An isoleucine, the second of an adjacent pair in a loop of the target, was the most distinctive residue of the site, and it met two of the binder's variable loops. The target was a DUF995 domain-containing protein from Hyphomicrobiales, and the binder was a nanobody. All structures and outcomes here were computed with a structural model, so they are plausible predictions that no measurement has confirmed.

Target sequence: MMRALAVLLFSALAVPQAFADRLDAREIRQVVPGDWSGTYKDAPIVLSIAADGTVKGRYSGISATGHWTIKRVRDGDDRICLTFSSIISATKCGELFRSGNSVIYGYINRGKPRLWLRRS

Starting nanobody: QVQLQESGGGLVAAGGSLRLSCAASGNISNIDAMGWYRQAPGKERELVASISRSGSTNYADSVKGRFTISRDNAKNTVYLAMASLKPEDTAVYYCAAAELYYDDDDEDNSDVKLYWGQGTQVTVSS

Structure prediction before any mutation:
């Protein structure tokens, strides 16, 4: 019993974290709808994400509406794309990861997630 | 590097009209779109209307059919014609200009730099 636990802990530490937590398209559709708060580029963000592809958000003192879609890049590399209304709209696409049922993170840039969200 | 100067705000009765102006100056060659946000007391800024370099327009649902954005390229000025004003339109109106740029990211990733004016108050009395 004690030896099996030690082996499992050792093996989990050897696995690259990005591969273990990444969400595919089905998981994105199941996990992403809901209310979220957290950070984007280290500033507070709040999102209300609907299953129908609409989203509402607040970021840096600006509220906006938008939409989200899923982009299939290649096998196993599905990405979420978020677009918010602005005087000119920008779309951000990236891989999405989870930590349990209450945290998602993504938009990895130079090894660092730019988006961190906790379910509200 | 980009300066935006708003004018045309004021007090108006419900059902009335106002025309806002925003003149852009400075290093404006990289500006891809201009438009208007508004901020009511106790709320975040929200998009009202935008006009792109090519002249494509967009409006918030709450103002469609009542507000019209236009641009005079020779003067680098955008206008917001506001008609059928409601008390709910009361806010500080901010001119904004947007520059698209790309981080060292994937093909679909862009970011937006916003420049802001000082704001002009619009008050609609009931």
């Amino acid at each position: 019993m004690m030896r099996a636990l030690a082996v499992l802990l050792f093996s989990a530490l050897a696995v690259p974290q990005a591969f273990a937590d990444r969400l595919d398209a089905r998981e994105i559709r199941q996990v992403v709808p809901g209310d979220w708060s957290g950070t984007y580029k280290d500033a507070p963000i709040v999102l209300s994400i609907a299953a129908d592809g609409t989203v509402k958000g607040r970021y840096s003192g600006i509220s906006a509406t938008g939409h989200w879609t899923i982009k299939r890049v290649r096998d196993g590399d599905d990405r979420i794309c978020l677009t918010f209304s602005s005087i000119i709209s920008a779309t951000k696409c990236g891989e999405l990861f989870r930590s349990g049922n209450s945290v998602i993170y993504g938009y990895i840039n130079r090894g660092k997630p730019r988006l961190w969200l906790r379910r509200s | 590097q980009v300066q935006l100067q708003e004018s045309g705000g004021g007090l108006v009765a419900a059902g009335g009209s106002l025309r806002l102006s925003c003149a852009a100056s400075g290093n404006i060659s990289n500006i891809d779109a201009m438009g208007w946000y508004r901020q009511a007391p106790g709320k975040e800024r929200e998009l009202v209307a935008s006009i792109s370099r090519s002249g494509s327009t967009n409006y918030a649902d709450s103002v469609k059919g009542r507000f019209t954005i236009s641009r005079d390229n020779a003067k680098n000025t955008v206008y917001l014609a506001m008609a059928s004003l409601k008390p709910e339109d009361t806010a500080v109106y901010y001119c904004a200009a947007a520059e698209l740029y790309y981080d060292d990211d994937d093909e679909d990733n862009s970011d937006v730099k916003l420049y802001w004016g000082q704001g002009t108050q619009v008050t609609v009395s009931s």

Numbering runs sequentially along each chain, with no antibody scheme. At the start, the target's I87 and I88 lay among the binder's A33 in CDR1, S50 in CDR2, framework residues Y37 and L47, and A98, L100, V112 and L114 in CDR3. The binder's E44, R45 and W116 met the target around I62, while aspartates in CDR3 formed salt bridges with the target's K41, K71, R79 and K92. Each round made one change to the parent, the best design so far.

## Round 1: D105E

Lengthening a CDR3 aspartate with D105E had a neutral predicted effect, and the parent stayed. D105 had only grazed the target's N109, and the glutamate found no lasting partner. Nearby, the binder's D104 gained a hydrogen bond to the target's N109, while the binder's D103 lost its salt bridge to the target's K41. These shifts may have offset each other or simply mattered little.

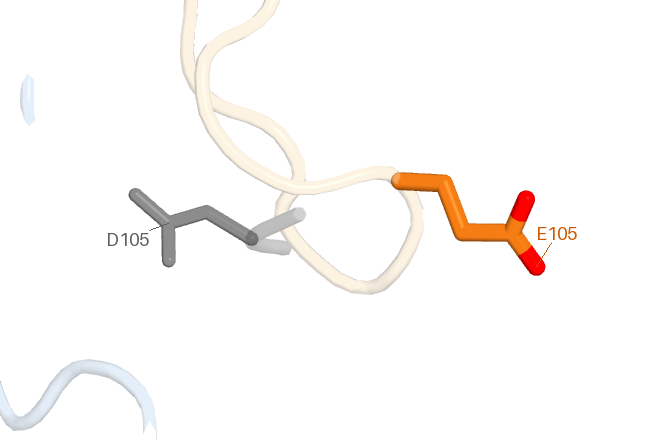
D105E is shown with the old binder laid onto the new pose, the old side chain gray and the new one orange; target residues, blue in the close-ups, are too distant to appear here. Here and below, any dashes link polar atoms that lie close in one sampled model; the discussion ignores those that don't recur across predictions.

## Round 2: D106E

The same change at the next position, D106E, gave neither a predicted gain nor a loss and was dropped. D106 had formed a salt bridge with R79 on a target strand, whereas E106 only brushed the target's C93, I108 and N109. That bridge may have been worth little, as is common for charge pairs that compete with water.

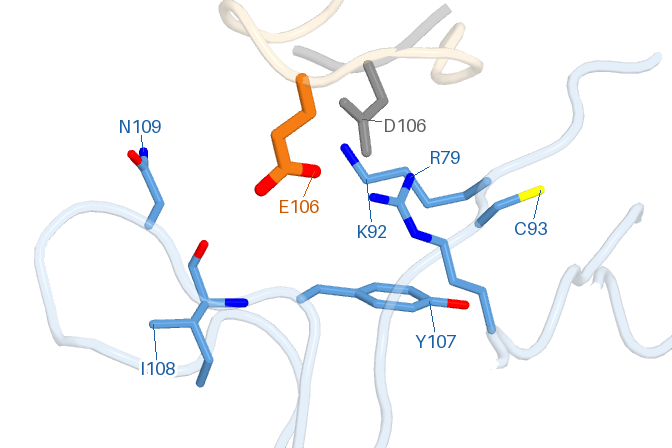
D106E is shown with the target's R79, C93, I108 and N109 among the surrounding residues.

## Round 3: D108N

D108N removed a charge from CDR3, with no appreciable predicted effect, and was not kept. The salt bridge to the target's K71 gave way to a faint contact with the target's T91. This charge pair, too, appeared dispensable when removed alone.

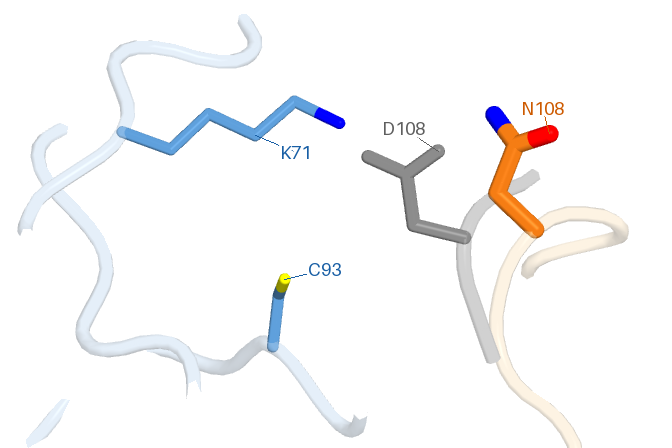
D108N is shown beside the target's K71 and C93.

## Round 4: A33S

Adding a hydroxyl in CDR1 through A33S brought a predicted loss, so alanine stayed. A33 had rested against the target's I88. Serine reached both I87 and I88, but the binder's Y37 lost its hydrogen bond to the target's S86. A polar group is costly to bury against hydrocarbon side chains, which may explain why the wider contact did not help.

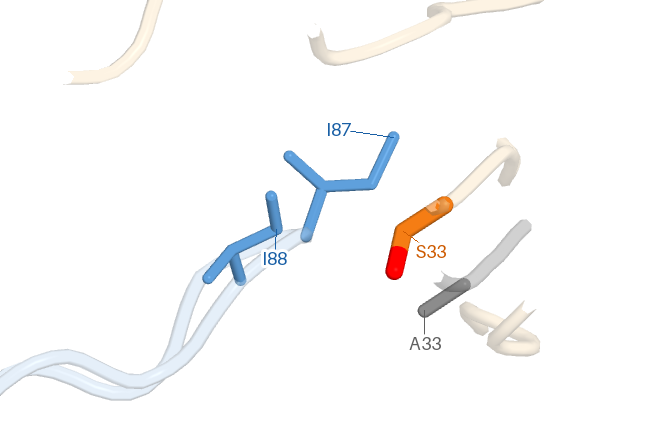
A33S is shown with the target's I87 and I88.

## Round 5: A33M

A33M put a long, nonpolar side chain at the same position, and the predicted effect was strongly negative. Alanine, with its contact to the target's I88, was retained. The altered binder could not be placed reliably, leaving no new contacts to interpret. Methionine may have disturbed the fit around the isoleucines.

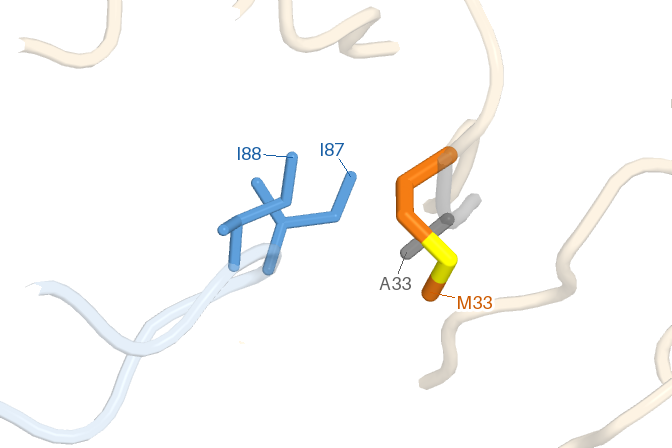
A33M is shown with the target's I87 and I88.

## Round 6: D105L

With D105L in CDR3, the prediction stayed about level and the parent was kept. Leucine settled against the target's N109, which aspartate had scarcely reached, and the binder's D103 again lost its bridge to the target's K41. Since aspartate, glutamate and leucine fared alike, binder position 105 seemed to have little preference.

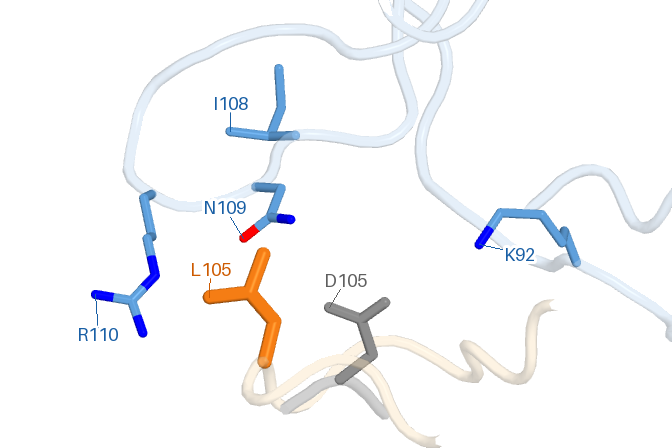
D105L is shown with the target's K92, I108, N109 and R110.

## Round 7: E107D

E107D shortened an acidic side chain in CDR3; its predicted effect was neutral, and it was set aside. Neither residue held a persistent contact with the target, so there was probably little for the difference in length to alter.

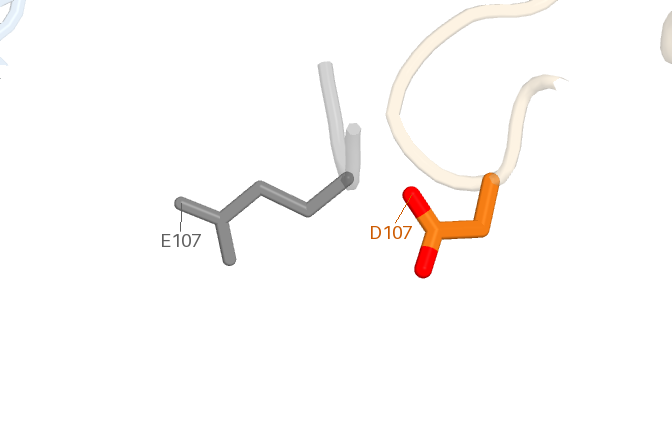
E107D is shown with the old binder laid onto the new pose and no target residue near enough to draw.

## Round 8: D104S

The CDR3 change D104S produced no clear predicted gain or loss and was not carried forward. Aspartate had lightly touched the target's N109, and serine had no stable contact. The binder's E44 also lost its packing against the target's S63, and the bridge from the binder's D103 to the target's K41 disappeared, once more without evident cost.

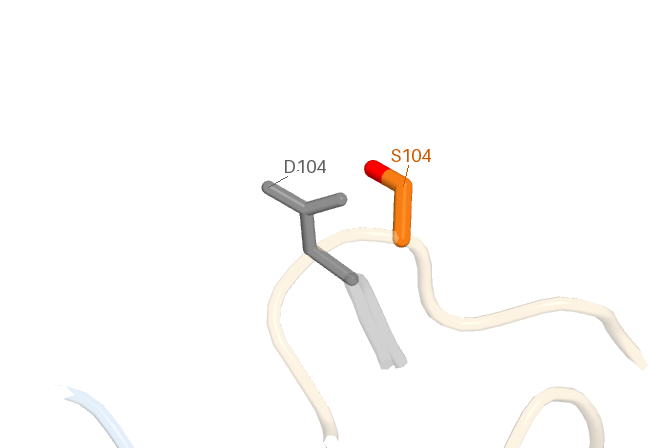
D104S is shown with no target residue near enough to draw.

## Round 9: D111E

Extending another CDR3 aspartate with D111E left the prediction essentially unchanged, and the parent stood. D111 had formed salt bridges with the target's K41 and K92 and packed against the latter. Glutamate gave up that packing but kept the bridges, adding another to the target's R114 and a hydrogen bond to its Y40. The contacts did not explain why this richer network brought no benefit.

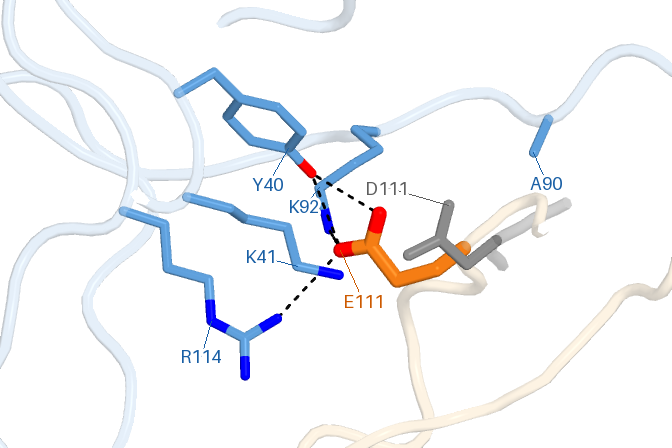
D111E is shown among the target's Y40, K41, A90, K92 and R114.

## Round 10: A98M

A98M, at the base of CDR3, caused a large predicted loss and was discarded. The alanine methyl had sat directly against the target's I87 and I88. With methionine, the model found no dependable arrangement of the complex. A likely reading was that the longer side chain took up room the target loop needed.

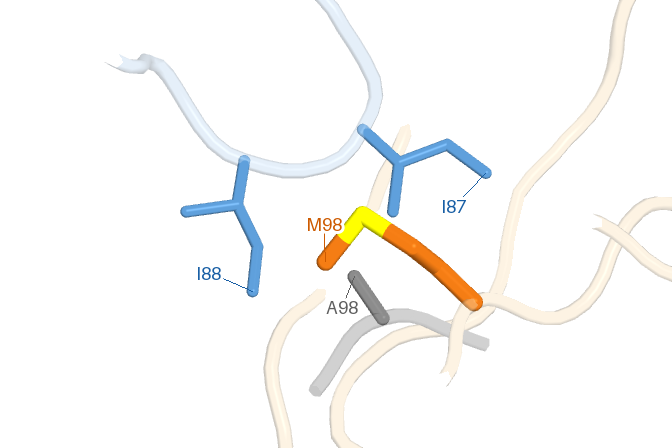
A98M is shown with the target's I87 and I88.

## Round 11: L100F

The predicted effect of L100F in CDR3 was neutral, so leucine remained. Both side chains lay against the target's I88. This position apparently had room for an aromatic ring, with either residue supplying a suitable nonpolar surface.

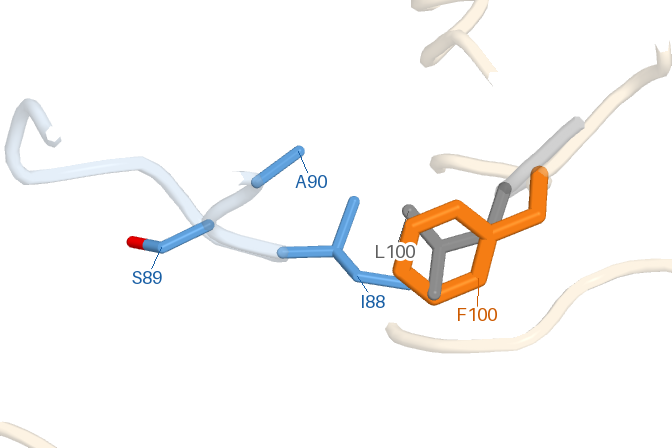
L100F is shown beside the target's I88, S89 and A90.

## Round 12: D103Y

D103Y exchanged a CDR3 acid for an aromatic residue and gave a predicted gain, making this design the new parent. The salt bridge with the target's K41 was replaced by packing against the target's N109 and R114. A tyrosine ring offers a broad face to flat amide and guanidinium groups. Earlier rounds had lost the same bridge without benefit, so the new packing was the likelier source of the gain.

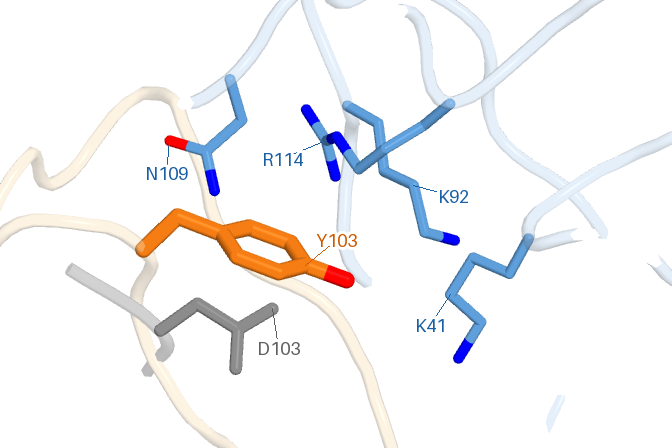
D103Y is shown with the target's K41, K92, N109 and R114.

## Round 13: D32T

Made in CDR1 of the parent now carrying Y103, D32T had a negative predicted effect and was dropped. Aspartate and threonine each made only a glancing contact with the target's I88, so the contacts did not account for the loss. The branched threonine might have altered the shape of CDR1.

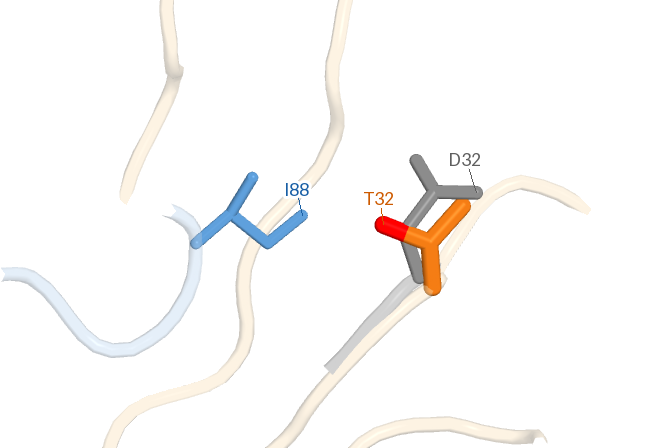
D32T is shown near the target's I88, with the old binder laid onto the new pose.

## Round 14: L114V

Shortening a side chain near the end of CDR3 with L114V led to a predicted loss, and leucine stayed. In this parent, L114 had just reached the target's I62 and I87. Valine held no regular contact, and the binder's E44 also lost its packing against the target's G61. Leucine's reach may have helped fill the space between those target isoleucines.

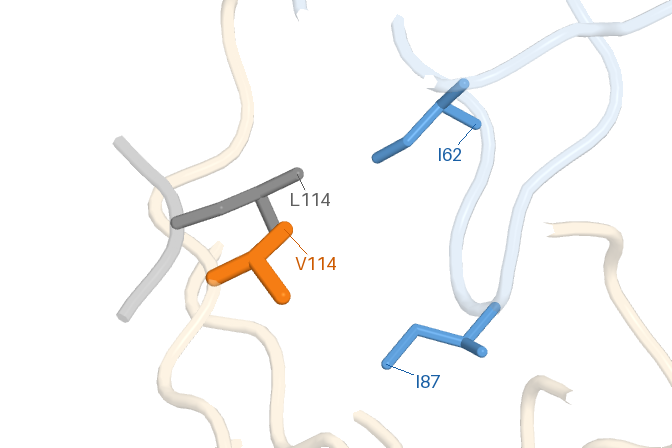
L114V is shown with the target's I62 and I87.

## Round 15: A33Y

For A33Y in CDR1, the predicted effect was negative and the parent was retained. Tyrosine covered the target's I87 as well as I88, alanine's partner. The binder's Y37 regained packing against the target's I62 and a hydrogen bond to its I87 backbone, but the binder's D111 lost both its packing and its salt bridge with the target's K92. Accommodating the ring may have shifted the binder at the expense of CDR3. Size alone could not explain this position, since the smaller methionine had caused a larger loss, albeit in the earlier parent.

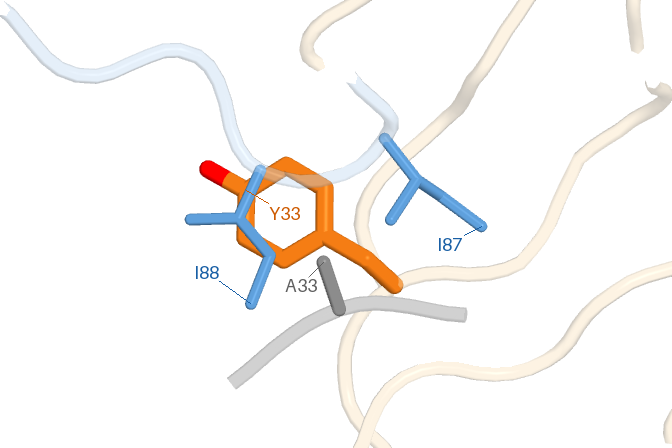
A33Y is shown with the target's I87 and I88.

## Round 16: A98G

Removing the methyl at the base of CDR3 with A98G yielded a predicted gain, and the change joined D103Y in the parent. Alanine had pressed against the target's I87 and I88, whereas glycine only skimmed I87. Meanwhile, the binder's L47 gained packing against the target's S85. The extra room or backbone freedom may have let the target loop settle better against the framework, consistent with the large loss for methionine here.

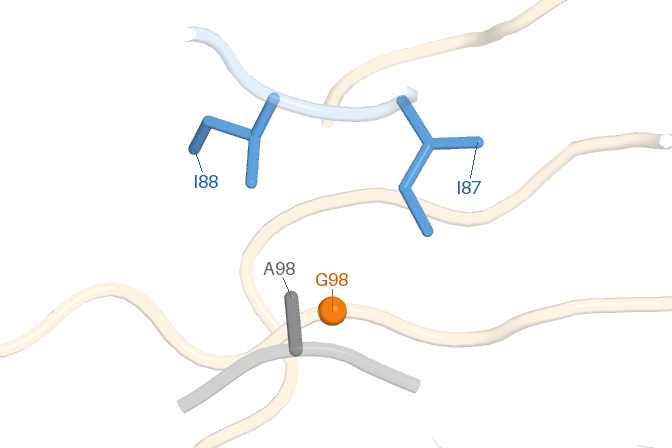
A98G is shown with the target's I87 and I88.

## Round 17: G98N

G98N put a polar side chain at that position and brought a large predicted loss, so glycine was kept. Glycine had made only slight contact with the target's I87, and with asparagine the complex was too uncertain for contacts to be read. Because polar asparagine and nonpolar methionine both fared poorly, crowding was the simplest inference.

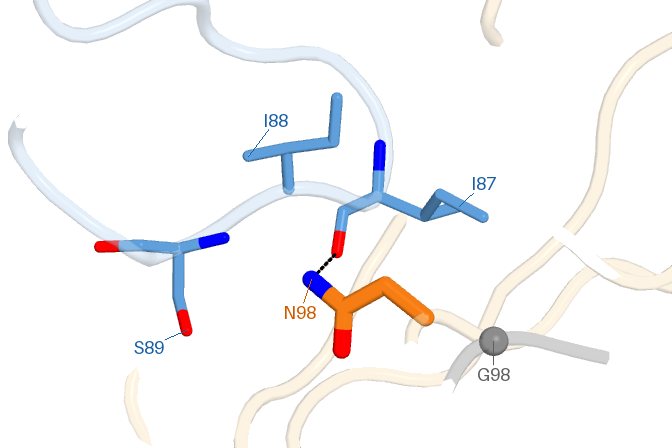
G98N is shown with the target's I87, I88 and S89.

## The resulting design

The best design overall carried D103Y and A98G. It showed a large predicted gain over the start, and its interface was modelled with moderate confidence.

Final nanobody: QVQLQESGGGLVAAGGSLRLSCAASGNISNIDAMGWYRQAPGKERELVASISRSGSTNYADSVKGRFTISRDNAKNTVYLAMASLKPEDTAVYYCAAGELYYYDDDEDNSDVKLYWGQGTQVTVSS

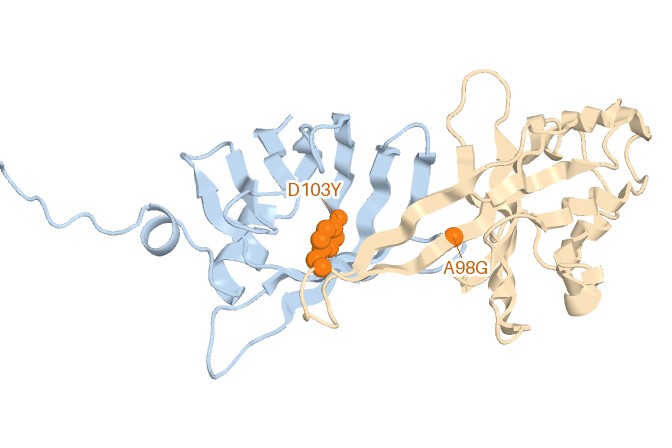
The whole final complex is shown with the target pale blue, the binder pale orange and the changes A98G and D103Y as orange spheres.

## What the target wants from a binder

The predictions favored a close, largely nonpolar cradle for the target's I87 and I88, formed by the binder's D32, A33, Y37, L47, S50, L100, V112 and L114. The binder's Y37 also hydrogen-bonded to the target's S86 and I87 backbone. Beside the cradle, the binder's E44, R45 and W116 packed around the target's I62, and R45 paired backbone to backbone with the target's G61 and S63. These framework residues were never changed, so their roles rested on modelled contacts alone.

Farther along CDR3, the predictions favored tyrosine at binder position 103, against the target's R114. Either acid served at binder position 111, facing the target's K41 and K92. Single changes across binder positions 104 to 108 made little difference, even when they removed a salt bridge.

The sharpest predicted preferences lay around the target's isoleucine pair. There the binder did best with glycine at 98, alanine at 33, aspartate over threonine at 32 and leucine over valine at 114, while position 100 accepted leucine or phenylalanine. Above all, the predictions argued against putting a larger side chain, polar or nonpolar, at binder position 33 or 98.